Substitutions in an antibody Fv modelled against a ThiS family protein

The site on this target, a ThiS family protein from Halobellus limi, posed a problem of mixed chemistry. Its strands and loops presented acidic and basic groups alongside small residues that leave backbone exposed. A binder had to cover the nonpolar surface while supplying partners for the polar groups it removed from water. All structures and outcomes here were computed, so each change in binding is a prediction and none is a measurement.

Target sequence: MDVTVYGPLRSATGGKRVSVDFEGGTVRDAVDAVVAAYPRAEGHLFGDDGRLASSVRLAVDGTAAEPDDPCPADASLSIHPAMRGG

Starting design: VH: EVQLVESGGGLVKPGGSLKLSCAASGFTFSDYRMSWVRQSPEKRLEWVATISTSGGTTYYPDSVKGRFTISRDNAKNTLYLQMSSLRSDDTAIYYCTRDLEDDAAFAYWGQGTILTVSS VL: DIVVTQSPKFMSTSAGDRVSITCKARQDLIFFLNWYQQKPGQSPKLLIYRADDRYTGVPDRFTGSGSGTDFTLTISSVQSEDVADYFCQQVHTRPLTFGAGTKLELK

Predicted structure:
């Protein structure tokens, strides 16, 4: 699965675009796959309570997505910090 | 350099079927999400279908779901739209589009092919 | 479905003028909005994506702004080649939807 990351996440993954192993599931499952491949990403995505930070914005195949939404294995995932306009 | 060339449009009676093709060149076709967008005689733009890079995932609006099937042949660099149960309000110019790498934004459009569904 | 409302529907202006076209939604689109230009007899062309990112080769006089529910395309100094229809598109939620368009003409 292709993943595009923005802002400070790029230092955790070592680049804007990365690939992770993912067999399909929910968007949350895809985010968990990113953290499994890039453990340093966890602090940028999850709060102290272990929940996905409400400031994080997710997109699947270019449109906005919520953690419980379906995420196909061949989709592209984008992960945005809560920043104004790109 | 990037080129998208649609073909297969024509005149069809209501209830009929037609298959559109889009020949792609100038880029690695299998790397990009592809879409169909139509424009009515009133110039209204409507998104019609999107297909993932592998072809494993497709998306449709309710207006065409169950009647239209988007598909791709990555070995032939060709996008398809199979249309059935055609109605007069399907009359439009049909554009083949390529998304940006990272975003749902239609960066490249073909010249379009005209479908007319006569009432 | 998310409806995006463009205004104005028609605009008549003079070369060199500054013009703005608005696109409004009833729900938060964040930055998931694009702008397209369609010149007479041509296919649409991408101008702006993610609300304010200018696509490659688009002149600096085209600026996208806004977020959330209110978005604006501004042309800082209209040129004769800018005579076209302009469309916004929300890509926040499928189905992807376009505004009804704005026709820009020169006096």
């Amino acid at each position: 699965m292709d993943v595009t990351v923005y802002g400070p996440l790029r230092s955790a993954t070592g680049g804007k675009r990365v690939s992770v192993d993912f067999e399909g599931g929910t968007v949350r499952d895809a985010v968990d796959a990113v953290v499994a491949a890039y453990p340093r990403a966890e602090g940028h995505l999850f709060g102290d309570d272990g929940r996905l930070a409400s400031s994080v914005r997710l997109a699947v195949d270019g449109t906005a997505a919520e953690p419980d939404d379906p995420c196909p294995a061949d989709a592209s995932l984008s992960i945005h910090p809560a920043m104004r306009g790109g | 350099e990037v080129q998208l060339v649609e073909s297969g449009g024509g005149l069809v009676k209501p209830g009929g079927s037609l298959k559109l093709s889009c020949a792609a060149s100038g880029f690695t076709f299998s790397d990009y999400r592809m879409s169909w967008v139509r424009q009515s005689p009133e110039k209204r733009l409507e998104w019609v279908a999107t297909i993932s890079t592998s072809g494993g995932t497709t998306y449709y609006p309710d207006s065409v779901k169950g009647r239209f099937t988007i598909s791709r042949d990555n070995a032939k660099n060709t996008l398809y739209l199979q249309m059935s149960s055609l109605r007069s309000d399907d009359t439009a110019i049909y554009y083949c589009t390529r998304d940006l790498e990272d975003d749902a934004a239609f960066a490249y459009w073909g010249q379009g092919t005209i479908l007319t569904v006569s009432s | 479905d998310i409806v995006v409302t463009q205004s104005p529907k028609f605009m008549s202006t003079s070369a060199g003028d500054r013009v703005s076209i608005t696109c409004k939604a009833r729900q938060d689109l964040i930055f998931f909005l694009n702008w397209y230009q369609q010149k007479p007899g041509q296919s649409p062309k991408l101008l702006i994506y993610r609300a304010d990112d200018r696509y490659t080769g688009v002149p600096d006089r085209f600026t996208g702004s806004g977020s959330g529910t209110d978005f604006t395309l501004t042309i800082s100094s209209v040129q004769s080649e800018d005579v076209a229809d302009y469309f916004c598109q929300q890509v926040h939620t499928r189905p992807l939807t376009f505004g009804a368009g704005t026709k820009l003409e020169l006096k």

Numbering runs sequentially along each chain, without an antibody numbering scheme. Binder residues are labelled VH or VL. In the starting model, VH CDR-H2 faced target Asp74, VH Arg33 and Tyr59 engaged target Asp61, and CDR-H3 reached target Lys16 and Arg17. VL covered target Tyr6, His80 and the stretch from Arg57 to Ala64. Each variant was compared with the parent, meaning the best design up to that point.

Variant 1. VH G56K in CDR-H2, combined with VL V91T in CDR-L3, outperformed the starting design in silico. VH Gly56 had made a backbone hydrogen bond to target Asp74, whereas the lysine only grazed that residue and formed no salt bridge. VL Thr91, a polar residue of much the same shape as valine, kept the same marginal contact with target Gly62, Thr63 and Ala64. Elsewhere, VL Phe31 gained packing against target Arg57. This comparison alone could not apportion the gain, and both substitutions passed into the new parent.

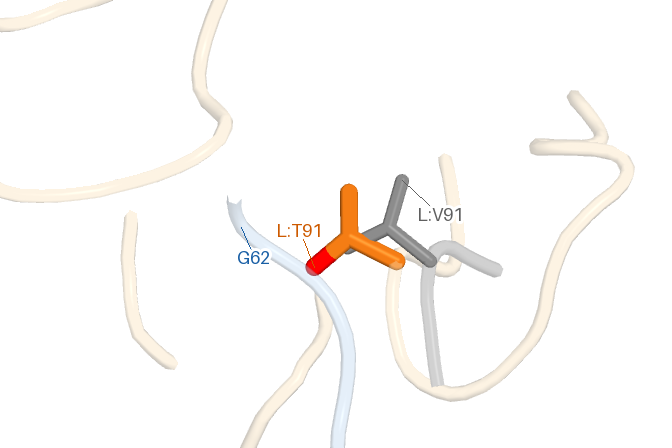
VL V91T beside target Gly62, with the old side chain in gray, the new one in orange and the target in blue. Each close-up shows one of several predicted models, with close polar atoms joined by dashes; the description keeps to bonds found in a majority of the models.

Variant 2. The reversion VH K56G was level with the parent by the score. Glycine restored the backbone hydrogen bond to target Asp74, while VH Ser54 lost its packing on that residue. Because this design differed from the start only by VL V91T, the result suggested that the threonine had supplied most of the earlier gain. The parent, with VH Lys56, was retained.

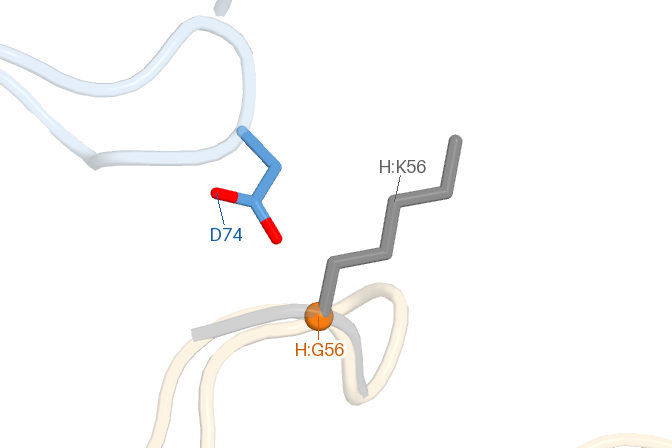
VH K56G near target Asp74.

Variant 3. Pairing VH Y32T in CDR-H1 with VH S52N in CDR-H2 left the prediction essentially unchanged. Neither tyrosine nor threonine at VH 32 made a persistent target contact, and asparagine, also a hydrogen bond donor, took over the serine's bond to target Asp74. VH Glu101 gained a salt bridge to target Lys16 but stopped packing on Arg17. VH Arg33 lost its salt bridge to target Asp61, and VH Ser54 its packing on Asp74. These shifts may have offset one another, and neither substitution was kept.

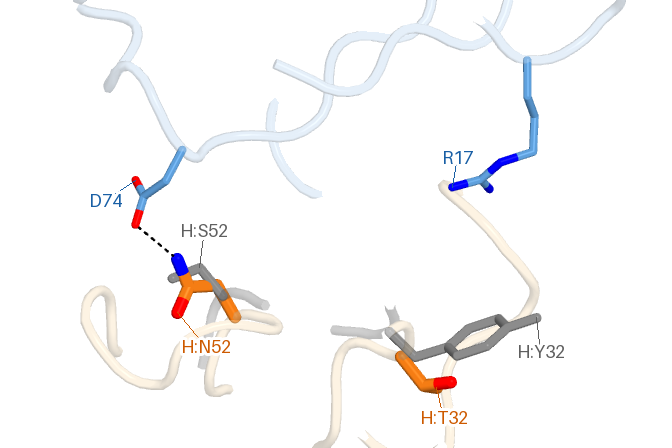
VH S52N and VH Y32T, with target Arg17 and Asp74.

Variant 4. VL F32Y, in CDR-L1, came out far behind in the prediction. VL Phe32 had rested on target Ala59 and Ala64, whose methyl groups offered a shallow nonpolar surface suited to an aromatic ring. With tyrosine, the complex could not be modelled reliably, so no new contacts could be assigned. The added hydroxyl plausibly lacked either room or a hydrogen bonding partner. The parent was kept.

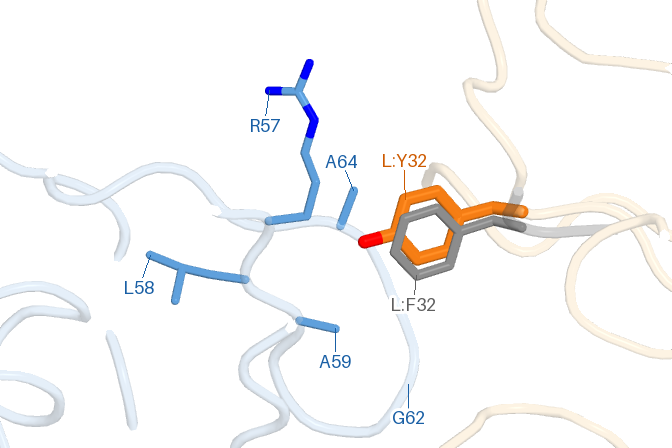
VL F32Y, with target Arg57, Leu58, Ala59, Gly62 and Ala64.

Variant 5. At the same position, VL F32L was markedly inferior by the score. Leucine preserved the hydrophobic character but replaced the flat ring on target Ala59 and Ala64 with a shorter, branched group, and again no dependable binding arrangement emerged. Taken with the tyrosine result, this implied that the patch selected for shape, and that neither aromaticity nor hydrophobicity was enough alone. VL Phe32 stayed.

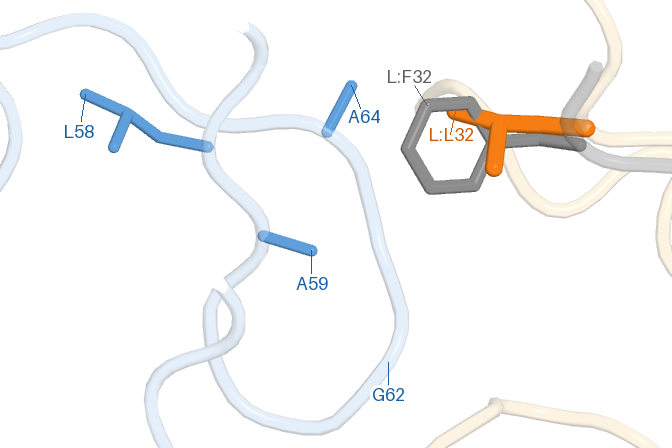
VL F32L, with target Leu58, Ala59, Gly62 and Ala64.

Variant 6. VL R94S, in CDR-L3, was expected to hurt binding severely. The arginine had hydrogen bonded to the backbone of target Val60 and Asp61, and had both bonded to and packed against Thr63. Its long side chain ends in a guanidinium group well suited to exposed loop carbonyls. Serine was probably too short to take over this role, although the variant's position on the target was too uncertain to confirm that. The substitution was discarded.

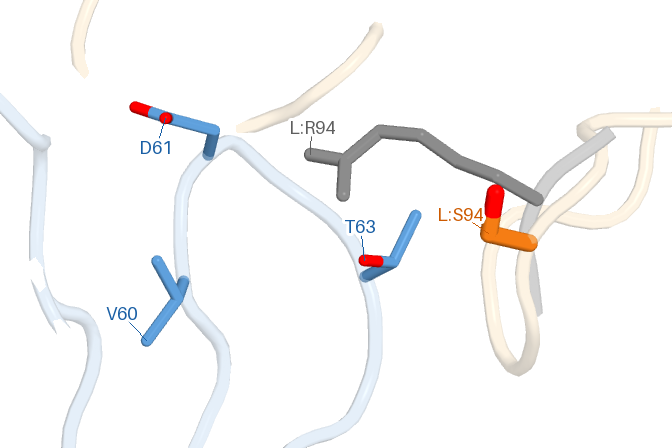
VL R94S, with target Val60, Asp61 and Thr63.

Variant 7. VH S54T, in CDR-H2, proved superior to the parent by the score. Serine and threonine each hydrogen bonded to target Asp74 and packed against it, so the contacts did not explain the difference. Threonine retained the hydroxyl that suits a carboxylate, and its extra methyl group may have tightened the fit or restrained the loop. This variant became the parent.

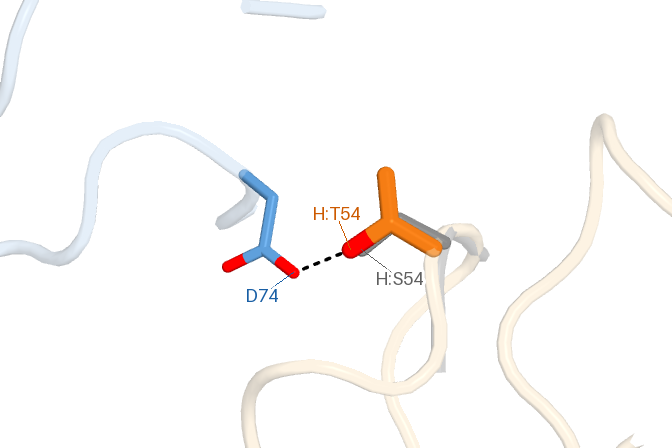
VH S54T beside target Asp74.

Variant 8. VH E101K in CDR-H3, together with VL T91S, came out ahead in the prediction. The charge reversal gave up the salt bridge from VH Glu101 to target Arg17, but the lysine still packed on Arg17 and made a backbone hydrogen bond to target Ser76. VL Ser91 remained at the fringe of target Gly62, Thr63 and Ala64. VH Ala104 gained a main-chain hydrogen bond with target Gly62 and VL Phe32 extended its packing to Thr63, while VL Arg94 lost its bond to the Val60 backbone. A closer fit along this loop may have outweighed the lost ion pair. Neither substitution could be credited separately, and both were carried forward.

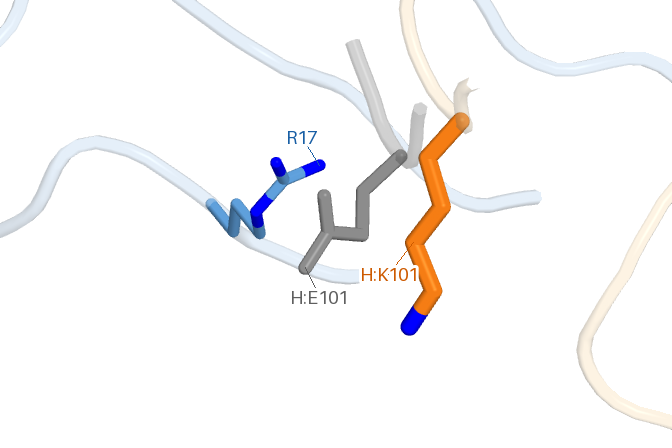
VH E101K beside target Arg17.

Variant 9. VH G55Y, in CDR-H2, underperformed by a wide margin in silico. Like the glycine, the tyrosine made only glancing contact with target Asp74, so its bulk added no useful packing. Farther away, VH Lys101 exchanged its backbone bond to target Ser76 for a salt bridge to Asp2, and VL Arg50 lost packing on target His80. Glycine can adopt backbone angles that strain other residues, so the substitution may have distorted the turn and shifted the Fv. It was not adopted.

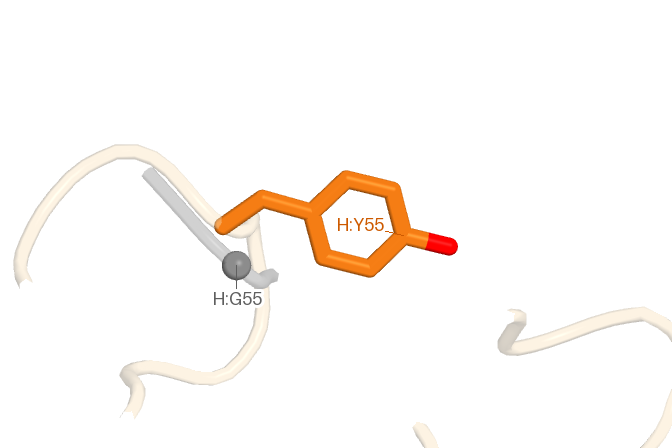
VH G55Y, with no target residue close enough to be drawn.

Variant 10. With VL F32W, the design fell far behind the parent in the prediction. Tryptophan still packed on target Ala59 and Ala64 but lacked the phenylalanine's contact with Thr63. VH Lys101 again left target Ser76 and paired with Asp2, which suggested that the larger ring had altered how the Fv sat. A more polar, a smaller and a larger replacement had each fared poorly, consistent with a close steric match to phenylalanine. The parent stood.

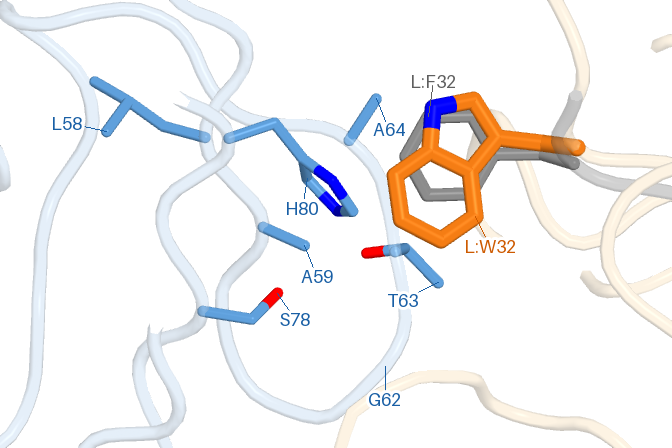
VL F32W, with target Leu58, Ala59, Gly62, Thr63, Ala64, Ser78 and His80.

Variant 11. The CDR-L3 pair VL S91E and VL L96V was strongly inferior by the score. VL Ser91 had lightly brushed target Gly62, Thr63 and Ala64, and VL Leu96 had brushed Thr63, but the variant yielded no trustworthy model of the complex. Valine, threonine and serine, all accommodated at VL 91, are compact and neutral, so glutamate may have forced a longer, charged group into a confined space. Shortening VL Leu96 could also have weakened the support for the loop. The effects were not separable, and both substitutions were dropped.

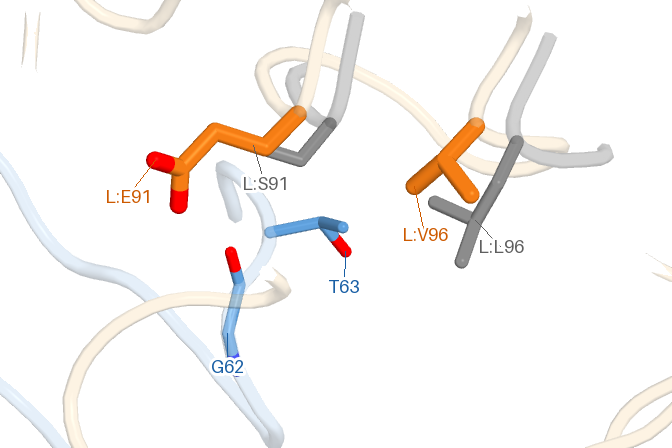
VL S91E and VL L96V, with target Gly62 and Thr63.

Variant 12. VH T57V, in CDR-H2, was predicted to hurt binding considerably. Valine preserved the threonine's packing on target Pro72 but could not make its hydrogen bond to Asp74, and VH Tyr59 lost packing on target Asp61. Since the exchange replaced a hydroxyl with a methyl at nearly constant size, the loss of a polar partner for the carboxylate was the likeliest cause. The threonine was retained.

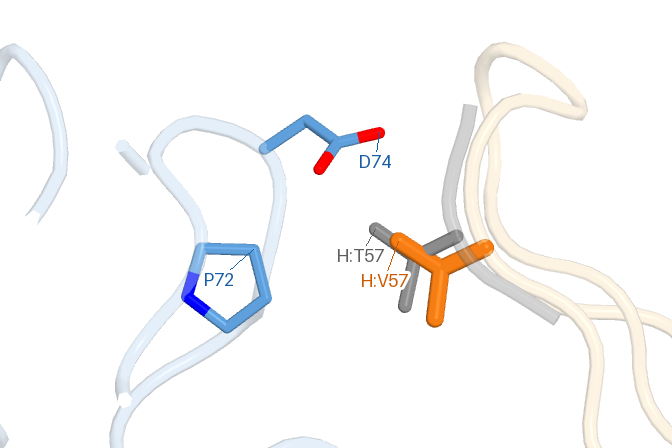
VH T57V, with target Pro72 and Asp74.

Variant 13. VH K101P, combined with VL D52S in CDR-L2, underperformed the parent in silico. Proline kept both the packing on target Arg17 and the backbone hydrogen bond to Ser76, which therefore did not require a lysine side chain. VL Asp52 had formed a salt bridge with target Arg84, whereas serine made no lasting contact. The lost ion pair was the visible difference, but stiffening of CDR-H3 by proline could also have contributed. Neither substitution was taken forward.

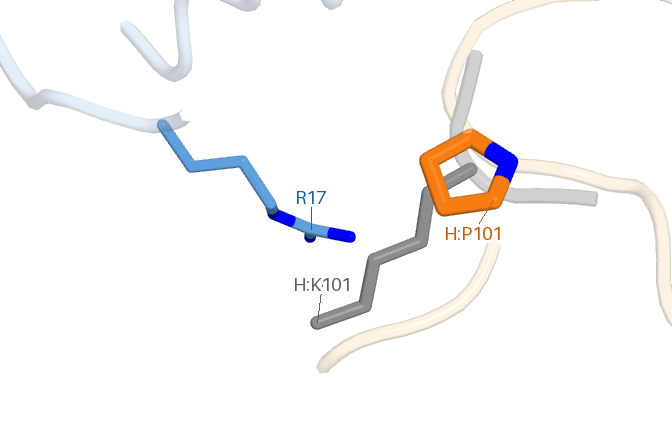
VH K101P beside target Arg17.

Variant 14. VL F31I, in CDR-L1, came out well behind the parent, a large predicted loss. VL Phe31 had packed against target His80, where a flat aromatic face is a natural partner for the imidazole ring. The branched isoleucine presumably could not cover that surface, though its placement was unknown because the complex was not predicted with confidence. Phenylalanine remained.

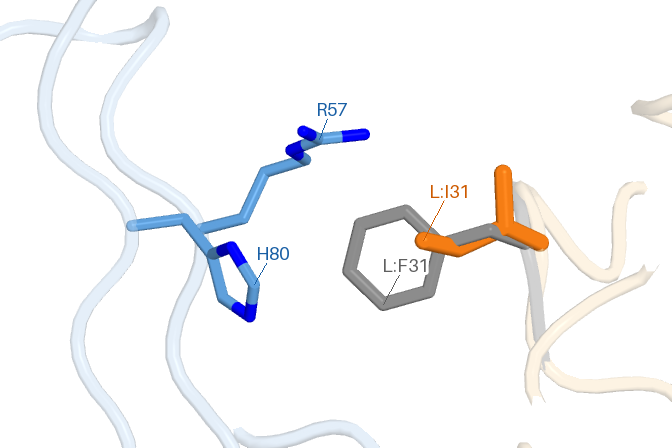
VL F31I, with target Arg57 and His80.

Variant 15. VH D103S, in CDR-H3, was expected to help binding. Aspartate and serine both made only slight contact with target Gly62, leaving the gain unexplained by direct interactions. Removing an unpaired negative charge near the loop that carries target Asp61 may have reduced repulsion or the cost of shedding water. The substitution was kept.

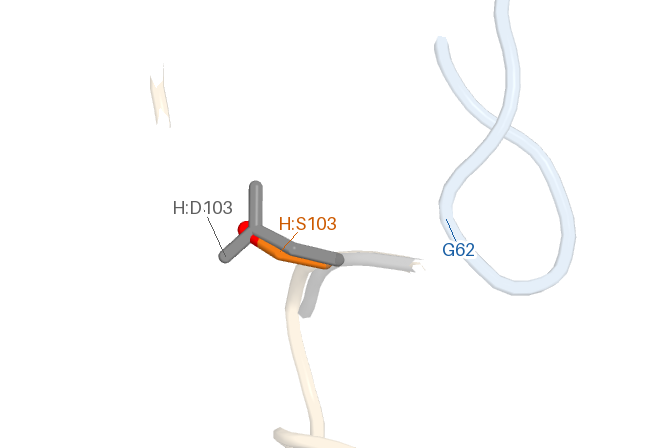
VH D103S near target Gly62.

Variant 15 was the best design overall. It carried VH S54T, G56K, E101K and D103S, together with VL V91S, reached by way of threonine. It was far superior to the starting design by the score, and its interface was predicted with confidence.

Final design: VH: EVQLVESGGGLVKPGGSLKLSCAASGFTFSDYRMSWVRQSPEKRLEWVATISTTGKTTYYPDSVKGRFTISRDNAKNTLYLQMSSLRSDDTAIYYCTRDLKDSAAFAYWGQGTILTVSS VL: DIVVTQSPKFMSTSAGDRVSITCKARQDLIFFLNWYQQKPGQSPKLLIYRADDRYTGVPDRFTGSGSGTDFTLTISSVQSEDVADYFCQQSHTRPLTFGAGTKLELK

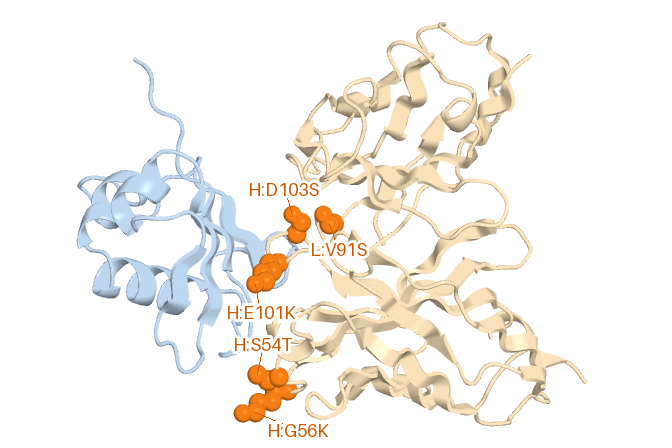
The whole final complex, with the target in pale blue, the binder in pale orange and the side chains that differ from the start as orange spheres.

The predictions favored a binder with closely fitted aromatic rings in VL and hydrogen bond donors around the target's acidic loops. The positions most clearly carrying the interface were VL Phe31 against target Arg57 and His80, VL Phe32 over Ala59, Thr63 and Ala64, VL Arg94 at the Asp61 backbone and Thr63, and VH Thr57 at Asp74. Target Asp74 also drew hydroxyls from VH Ser52 and position 54, where threonine was preferred to serine. VH Arg33 and Tyr59 at target Asp61, VH Asp102 and VL Arg50 at Tyr6, and main-chain bonds from VH Ala104 and VL His92 to Gly62 and Ala64 supported the final model, but these positions were never varied.

At the margins, the predictions favored small, neutral, polar side chains at VL 91 and VH 103, and accepted either glycine or lysine at VH 56. They argued against changing the shape of either VL phenylalanine, shortening VL Arg94, removing the hydroxyl at VH 57 or putting a bulky residue in place of VH Gly55. Glutamate at VL 91 and removal of VL Asp52 were also disfavored, less certainly because each was tested alongside another substitution. Salt bridges alone were a poor guide to this site, where shape and well-placed hydrogen bonds appeared to matter more.